Researcher: The target is 30S ribosomal protein S4: MKRKHKTYSRPKRPFDKTRIEEEGRIKEEFGLKNKKEIWKADARIKEIRGKAKKLISAKESDKEAFFGRLKKVGFNVNSIGDVLSLDKRDYLRRRLQTVLVDKKMATTTKSARQLITHKKVLINGNSINAPSYIVPVEFENKISLKPHKVKTKVAKAEVAGSEE

The starting binder is a nanobody: QVQLVESGGGLVQAGGSLRLSCAASGFTFLIGSMAWFRRAPGKEREFVAAIISSGGRTFYTDSVKGRFTISRDHAKNTVSLQMNSLRPEDTAVYYCAASRNFNLGRDPEDYDYWGQGTRVTVSA

In silico complex, binder last:
């Protein structure tokens, strides 16, 4: 039976003071729940960079297809060198939690996380409850908050249903 | 929409230093790189320095290498230009710019968002 692949790796040096301080800053900056969210972002970036390195001598069409996939997720890259410049902060800025604060739909990362986990956020009409959801370019302008006034719709339906 | 606001310009003697700052606000998740350009009197806008959004790569025009340092403060969403050993020929209006591209463009056409500029005057 083959071993299941991990989505992240623990740091090689768990007591590196410089790394621990930087991770603390990133955790605070993005309002992350724990350091695993940082390690997952690192792993995803390393995977993306690894694919880019494998494509150095590939056909231009294969490179352009790869760049196109990254552009759909919001990484506007046009060369292997551009991809190798991506970092975990670039990935973390695309999190729904971060995007809500940037778009001023939430005032803090903490309140953004609460809105998301309480299913108050809609992406293209669908409820998304994962703060870690990576917002694709297609949906950047399709983020909305659930109507606080669900009662307004029920009240209208109640009036219509009592048609006399 | 991304908004860029520069500060830190002023009058300084040749050999002196200034630190310019550019604050980004609004849809900052769109920014892949940031740069400083300058426009001297009677001249076209020219590239000074650029930095990738992550801060890991920078590039400088030759005339400012070793004297100017571009840096980014991720927590404040600012980019700074530390200008040391200033010369009269550094006199210009300095503009902050931002691009959606994750590369270090050198042409004004590579940048999607621009600040209003901050004036730097270096007296002899």
């Amino acid at each position: 039976m083959k071993r299941k692949h991990k989505t992240y790796s623990r740091p090689k040096r768990p007591f590196d003071k410089t790394r621990i301080e930087e991770e603390g800053r990133i955790k605070e900056e993005f309002g992350l729940k724990n350091k695993k969210e940082i390690w997952k972002a690192d792993a995803r970036i390393k995977e993306i960079r690894g694919k880019a390195k494998k494509l150095i001598s590939a056909k231009e069409s294969d490179k352009e297809a790869f760049f196109g996939r990254l552009k759909k997720v919001g990484f506007n890259v046009n060369s292997i060198g551009d991809v190798l410049s991506l970092d975990k902060r670039d990935y973390l800025r695309r999190r729904l939690q971060t995007v809500l604060v940037d778009k001023k739909m939430a005032t803090t990362t903490k309140s953004a996380r609460q809105l998301i986990t309480h299913k108050k956020v809609l992406i293209n009409g669908n409820s998304i409850n994962a703060p870690s959801y990576i917002v694709p370019v297609e949906f950047e302008n399709k983020i909305s908050l659930k109507p606080h006034k669900v009662k307004t719709k029920v009240a209208k339906a109640e009036v219509a249903g009592s048609e006399e | 929409q991304v908004q860029l606001v520069e500060s830190g310009g002023g009058l300084v003697q040749a050999g002196g230093s200034l630190r310019l700052s550019c604050a980004a606000s609004g849809f900052t998740f769109l920014i892949g790189s940031m740069a400083w350009f300058r426009r001297a009197p009677g001249k076209e806008r020219e590239f000074v320095a650029a930095i990738i959004s992550s801060g890991g790569r920078t590039f400088y025009t030759d005339s400012v290498k070793g004297r100017f340092t571009i840096s980014r403060d991720h927590a404040k969403n600012t980019v700074s230009l530390q200008m040391n050993s200033l010369r009269p020929e550094d006199t210009a209006v300095y503009y902050c710019a931002a691009s959606r591209n994750f590369n270090l463009g050198r042409d004004p056409e590579d940048y999607d968002y621009w600040g209003q500029g901050t004036r730097v005057t270096v007296s002899a």

Where do they meet?

Modeller: The nanobody's three CDR loops lie across target helices and loops, where charged residues such as Asp82, Arg93 and Asp102 mix with nonpolar ones such as Phe75 and Leu86. Numbering runs sequentially along each chain and follows no antibody scheme. All structures and outcomes here come from computation, not experiment. Each candidate is compared with its parent, the best design so far.

Researcher: Binder Phe29 in CDR1 rests against target Val99, Asp102, Lys103 and Glu140, and its backbone hydrogen-bonds to Asp102. After Phe29Lys, how well does the nanobody bind?

Modeller: Far less well, by prediction. No reliable binding arrangement emerges. A flexible, charged lysine probably cannot replace the ring's broad nonpolar surface.

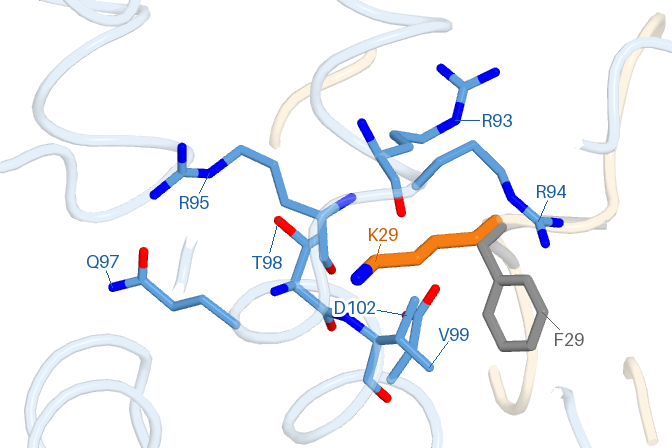
Phe29Lys on the parent's pose near target Arg93, Val99 and Asp102, with the old side chain gray, the new one orange and target residues blue. Dashes in these pictures mark polar contacts in a single prediction; the text goes by what most predictions agree on, which may be fewer bonds.

Researcher: Binder Arg100 in CDR3 only grazes target Asn76. Is Arg100Ile an upgrade?

Modeller: No, it's a large predicted downgrade, with no dependable placement on the target. So slight a contact doesn't explain the loss, though a branched, hydrophobic residue might alter the loop's shape.

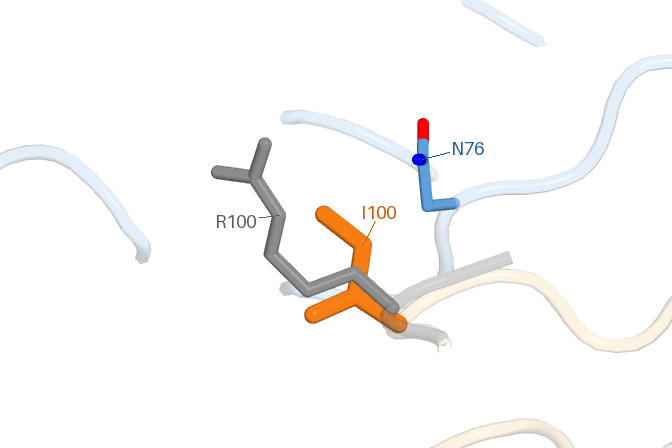
Arg100Ile on the parent's pose, beside target Asn76.

Researcher: Binder Gly56 in CDR2 has no steady target contact. What is the expected outcome of Gly56Arg?

Modeller: Binding is likely improved, and this becomes the parent. Arg56 lies against target Ser85, though near the like charge of target Arg49. Binder Arg57 gains a salt bridge to target Asp82, while binder Asn103 loses its contact there. The added packing and charge pairing plausibly outweigh those costs.

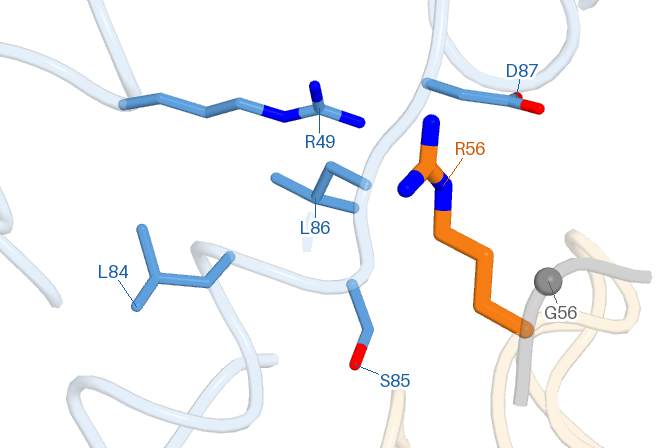
Gly56Arg with target Arg49, Ser85 and Asp87.

Researcher: Binder Arg57 now pairs with target Asp82 and hydrogen-bonds to Ser85. Would Arg57Trp be a stronger or weaker candidate?

Modeller: Much weaker, the prediction suggests, and its position on the target is uncertain. Tryptophan is bulky and uncharged, so it probably suits this acidic, polar spot poorly.

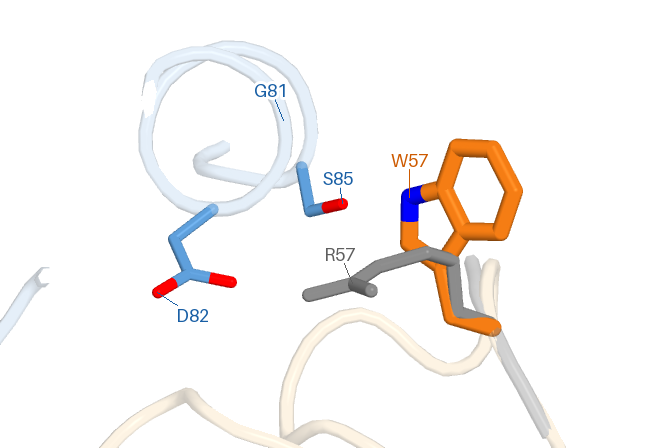
Arg57Trp on the parent's pose, near target Gly81, Asp82 and Ser85.

Researcher: In this parent, binder Arg100 forms a salt bridge with target Glu140. Is binding impaired by Arg100Gln?

Modeller: Yes, it's predicted to be severely impaired, leaving no trustworthy contacts to describe. Glutamine is polar but shorter and neutral, which suggests that polarity alone cannot replace arginine.

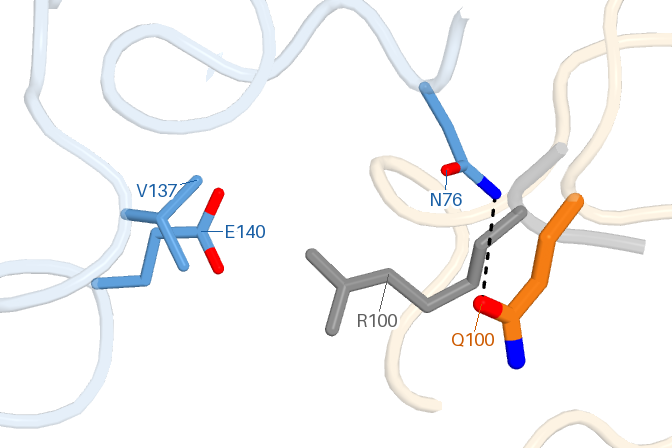
Arg100Gln with target Asn76, Val137 and Glu140.

Researcher: Binder Phe102 in CDR3 nestles among target Phe75, Asn76, Val77, Leu86 and Asp90, sharing a backbone-to-backbone hydrogen bond with Asn76. How well does it bind after Phe102Leu?

Modeller: Much less well than before, as modelled, and without a settled pose. Leucine remains hydrophobic, but may be too small to fill the space the flat ring occupies.

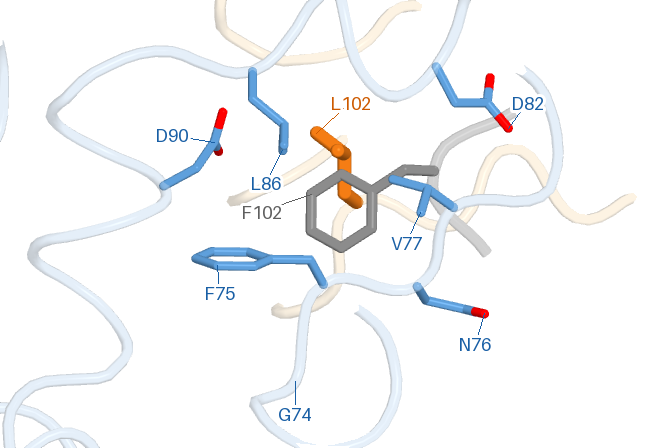
Phe102Leu with target Phe75, Asn76, Val77 and Leu86.

Researcher: Is Phe102Glu, facing the same target patch, an upgrade over the parent?

Modeller: No, it's a steep computed downgrade, and no convincing complex results. Burying a carboxylate beside target Val77 and Leu86 is probably costly, and target Asp90 could repel it.

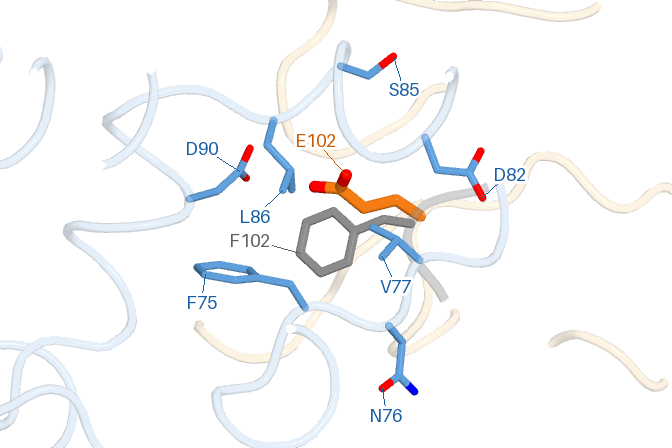
Phe102Glu on the parent's pose, near target Val77, Leu86 and Asp90.

Researcher: Binder Asp110 in CDR3 makes no consistent target contact. What is expected of Asp110Tyr?

Modeller: Binding is likely to be greatly impaired, and the docking is unresolved. Interface contacts don't account for this. The aspartate may help organize CDR3 from within the nanobody.

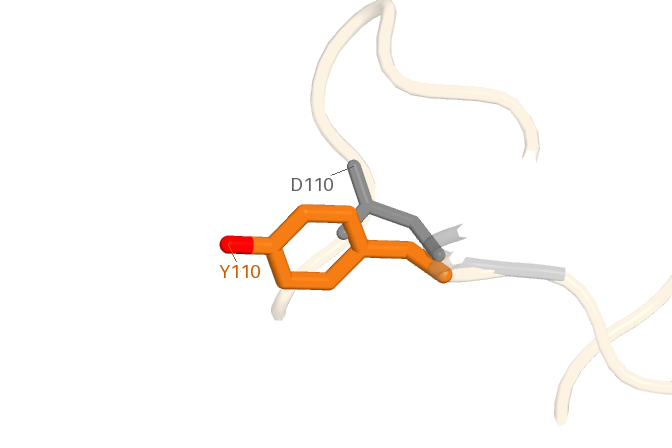
Asp110Tyr on the parent's pose, with no target residue close enough to draw.

Researcher: Binder Ser54 in CDR2 hydrogen-bonds to the backbone of target Ser85 and touches Asp87. Would Ser54Met bind more strongly or more weakly?

Modeller: Far more weakly, by prediction, with no clear placement. Methionine lacks the hydroxyl for that bond, and its length may crowd a close approach to the target backbone.

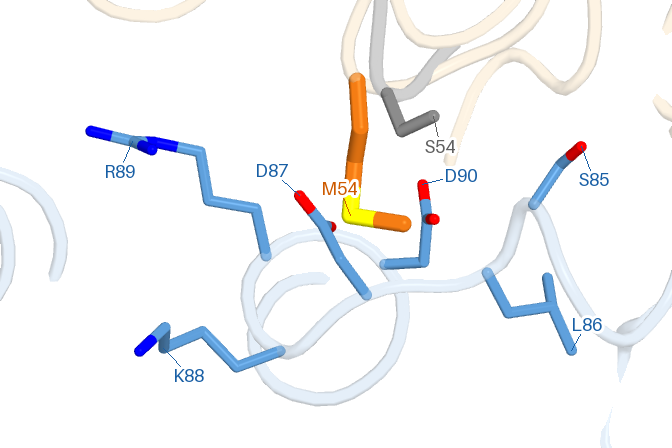
Ser54Met on the parent's pose, near target Ser85, Leu86 and Asp87.

Researcher: Binder Phe29 still sits against target Val99, Asp102, Lys103 and Glu140. Does Phe29Leu impair binding?

Modeller: Yes, predicted binding falls sharply, and the complex is poorly defined. Since leucine adds no charge, the ring's size and shape seem to matter beyond simple hydrophobicity.

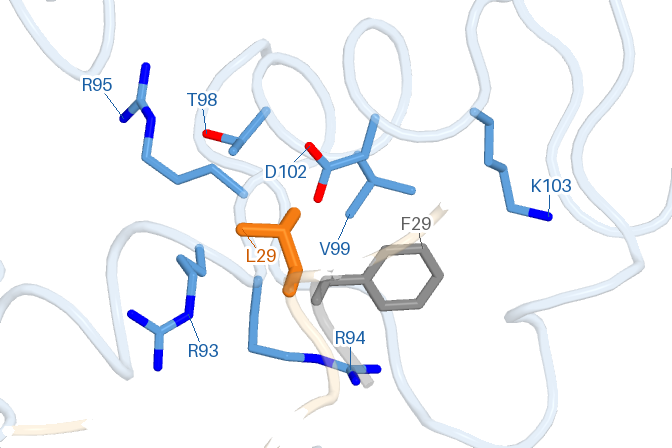
Phe29Leu on the parent's pose, near target Val99, Asp102 and Lys103.

Researcher: Phe102Asn puts a neutral amide where the binder's ring meets target Phe75, Val77 and Leu86. How well does that candidate bind?

Modeller: It's expected to bind far less well, and its contacts cannot be assigned reliably. Nonpolar, acidic and neutral polar replacements all fare badly, pointing to lost aromatic packing as the shared cause.

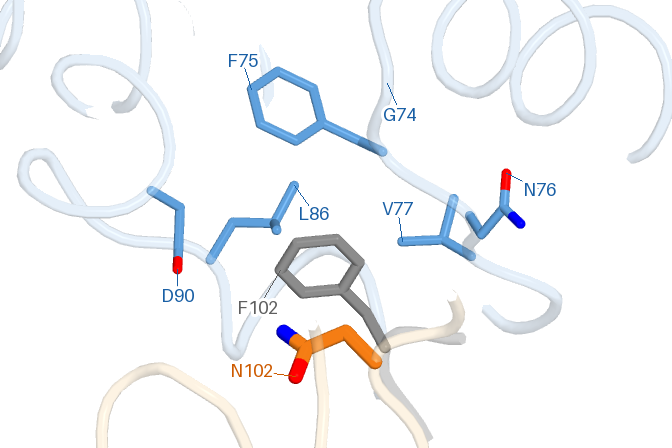
Phe102Asn on the parent's pose, near target Phe75, Val77 and Leu86.

Researcher: Arg100Tyr replaces the binder's partner for target Glu140 with an aromatic residue. Is that an upgrade?

Modeller: No, it's a major downgrade in the modelling, with no credible pose. Tyrosine offers bulk and a hydrogen-bonding group, but apparently neither substitutes for arginine's long, charged side chain.

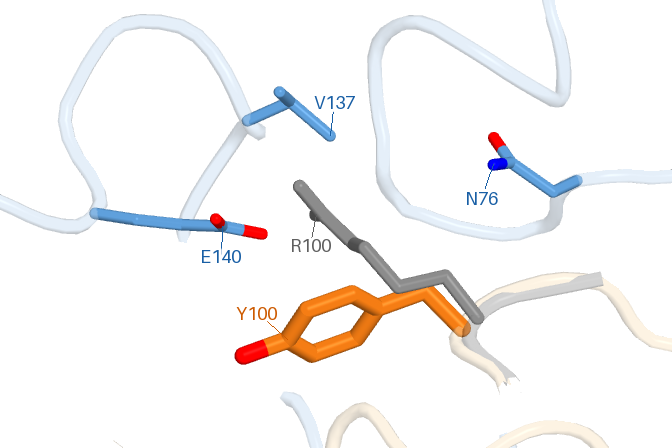
Arg100Tyr on the parent's pose, near target Asn76, Val137 and Glu140.

Researcher: Binder Arg56 touches target Ser85 and lies near target Arg49. What is the expected outcome of Arg56Phe?

Modeller: Likely heavily impaired relative to the parent, with the binding geometry uncertain. The mutation removes a like-charge pairing, but a rigid hydrophobic ring may fit this polar edge worse than flexible arginine or tiny glycine.

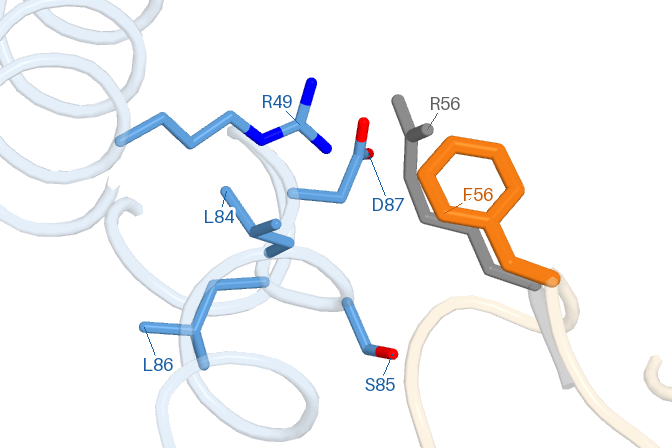
Arg56Phe with target Arg49, Ser85 and Asp87.

Researcher: Binder Met34 in CDR1 has no regular contact with the target. Would Met34Pro make a stronger or weaker candidate?

Modeller: A much weaker one, as computed, and it finds no definite seat. The cause is probably indirect: this position usually points into a nanobody's core, and proline could disrupt its strand by removing a backbone hydrogen-bond donor.

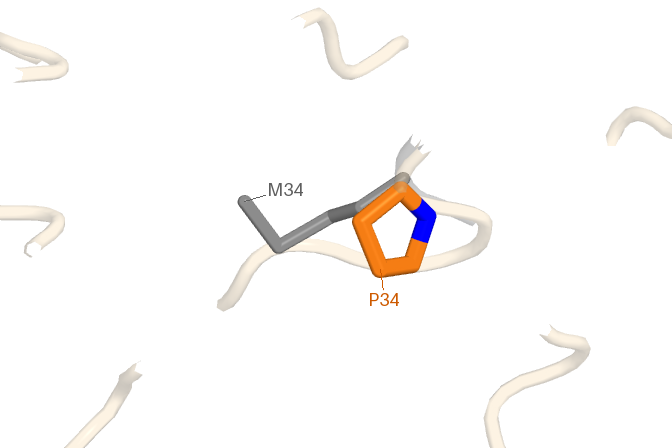
Met34Pro on the parent's pose, with no target residue near enough to show.

Researcher: Arg100Asn puts a short amide where the binder reaches target Glu140. Is binding impaired?

Modeller: Yes, markedly in the prediction, which gives no reliable interface. All four replacements remove the positive charge. However, isoleucine fares badly in a parent without the Glu140 salt bridge, so arginine may also support the loop's shape or broader electrostatic attraction.

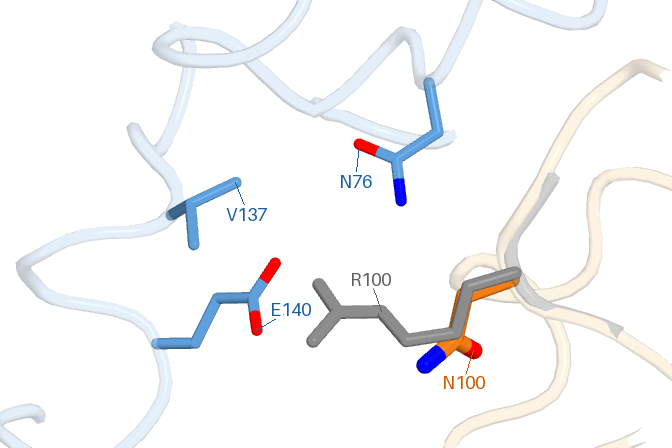
Arg100Asn on the parent's pose, near target Asn76, Val137 and Glu140.

Researcher: With Arg56 present, binder Phe29 has its original contacts, including target Val99 and Lys103. How well does Phe29Lys bind in this background?

Modeller: Again far less well, by prediction, and without a secure pose. The CDR2 mutation apparently cannot compensate for losing the ring.

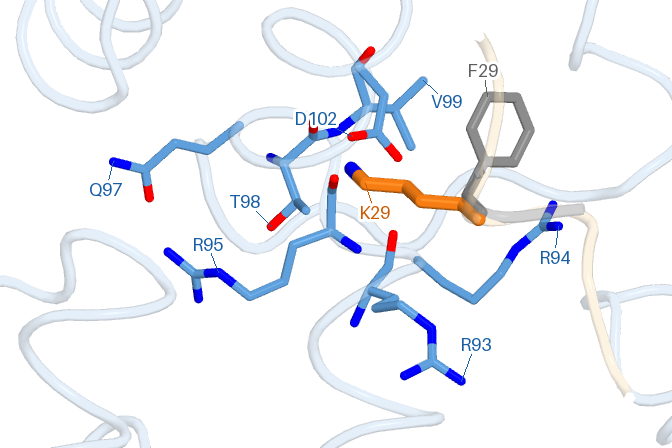
Phe29Lys on the parent's pose, near target Arg93, Thr98, Val99 and Asp102.

Researcher: Binder Gly26 in CDR1 just brushes target Asp102. Is Gly26Val an upgrade?

Modeller: Yes, a large predicted upgrade, and it becomes the parent. Val26 itself has no steady target contact, but the pose shifts. Binder Phe29 leaves target Val99 for Glu29 and Phe30, and its backbone gains a hydrogen bond to target Arg93. Binder Phe27 loses its contact with target Lys103, and binder Thr28 its hydrogen bond to target Asp102. Valine allows fewer backbone shapes than glycine, so it may steer CDR1 toward a better seat for the ring.

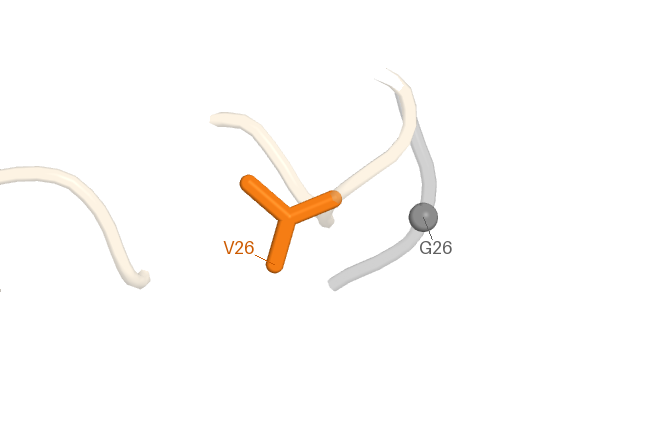
Gly26Val with the old binder laid onto the new pose and no target residue close enough to draw.

Researcher: Binder Gly32, also in CDR1, lightly touches target Asp90 and Arg93. What is expected of Gly32Phe?

Modeller: Binding is likely to be badly impaired, with no well-supported arrangement. A large ring probably lacks room where the loop passes so close to the target.

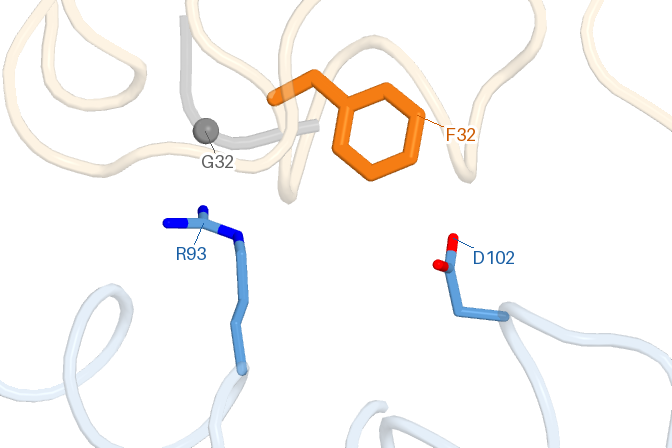
Gly32Phe on the parent's pose, near target Arg93 and Asp102.

Researcher: Which design ranks best overall?

Modeller: The one carrying Gly26Val and Gly56Arg: QVQLVESGGGLVQAGGSLRLSCAASVFTFLIGSMAWFRRAPGKEREFVAAIISSGRRTFYTDSVKGRFTISRDHAKNTVSLQMNSLRPEDTAVYYCAASRNFNLGRDPEDYDYWGQGTRVTVSA

It is predicted to bind far better than the starting design, with moderate confidence in its interface.

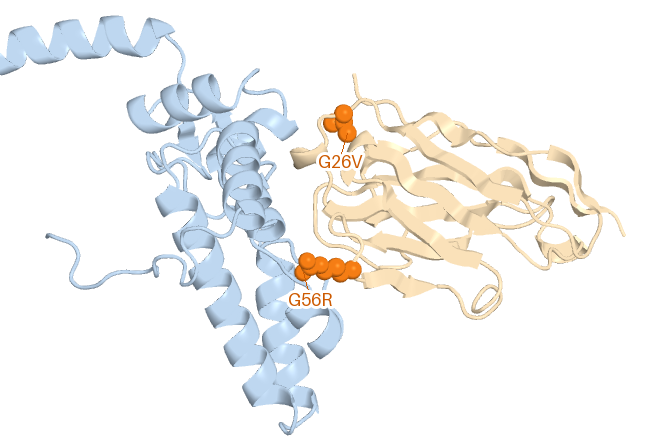
The whole final complex, with the target pale blue, the binder pale orange and the Gly26Val and Gly56Arg side chains as orange spheres.

Researcher: What does this target want from a binder?

Modeller: The predictions favor two aromatic anchors. In the best design, binder Phe29 lies against target Glu29, Phe30 and Thr109. Binder Phe102 meets target Val77, Asp82, Ser85, Leu86 and Asp90, with its backbone bonded to Asn76.

They also favor arginines facing acidic residues: binder Arg57 pairs with target Asp82, and binder Arg100 now with target Asp102. Hydrogen bonds surround these, from binder Ser53 and the Ile31 backbone to target Arg93, and from binder Asn101, Asn103 and Tyr113 to target Arg94, Asn76 and Asp102 respectively, though no candidate tests those positions.

Elsewhere in the binder, the predictions prefer valine to glycine at 26, arginine at 56, and small residues at 32 and 54. They argue against replacing either anchor ring, even with leucine, or exchanging the arginines at 56, 57 and 100 for neutral residues. They also disfavor proline at 34 and tyrosine at 110, where the original residues may support the loops without steadily touching the target.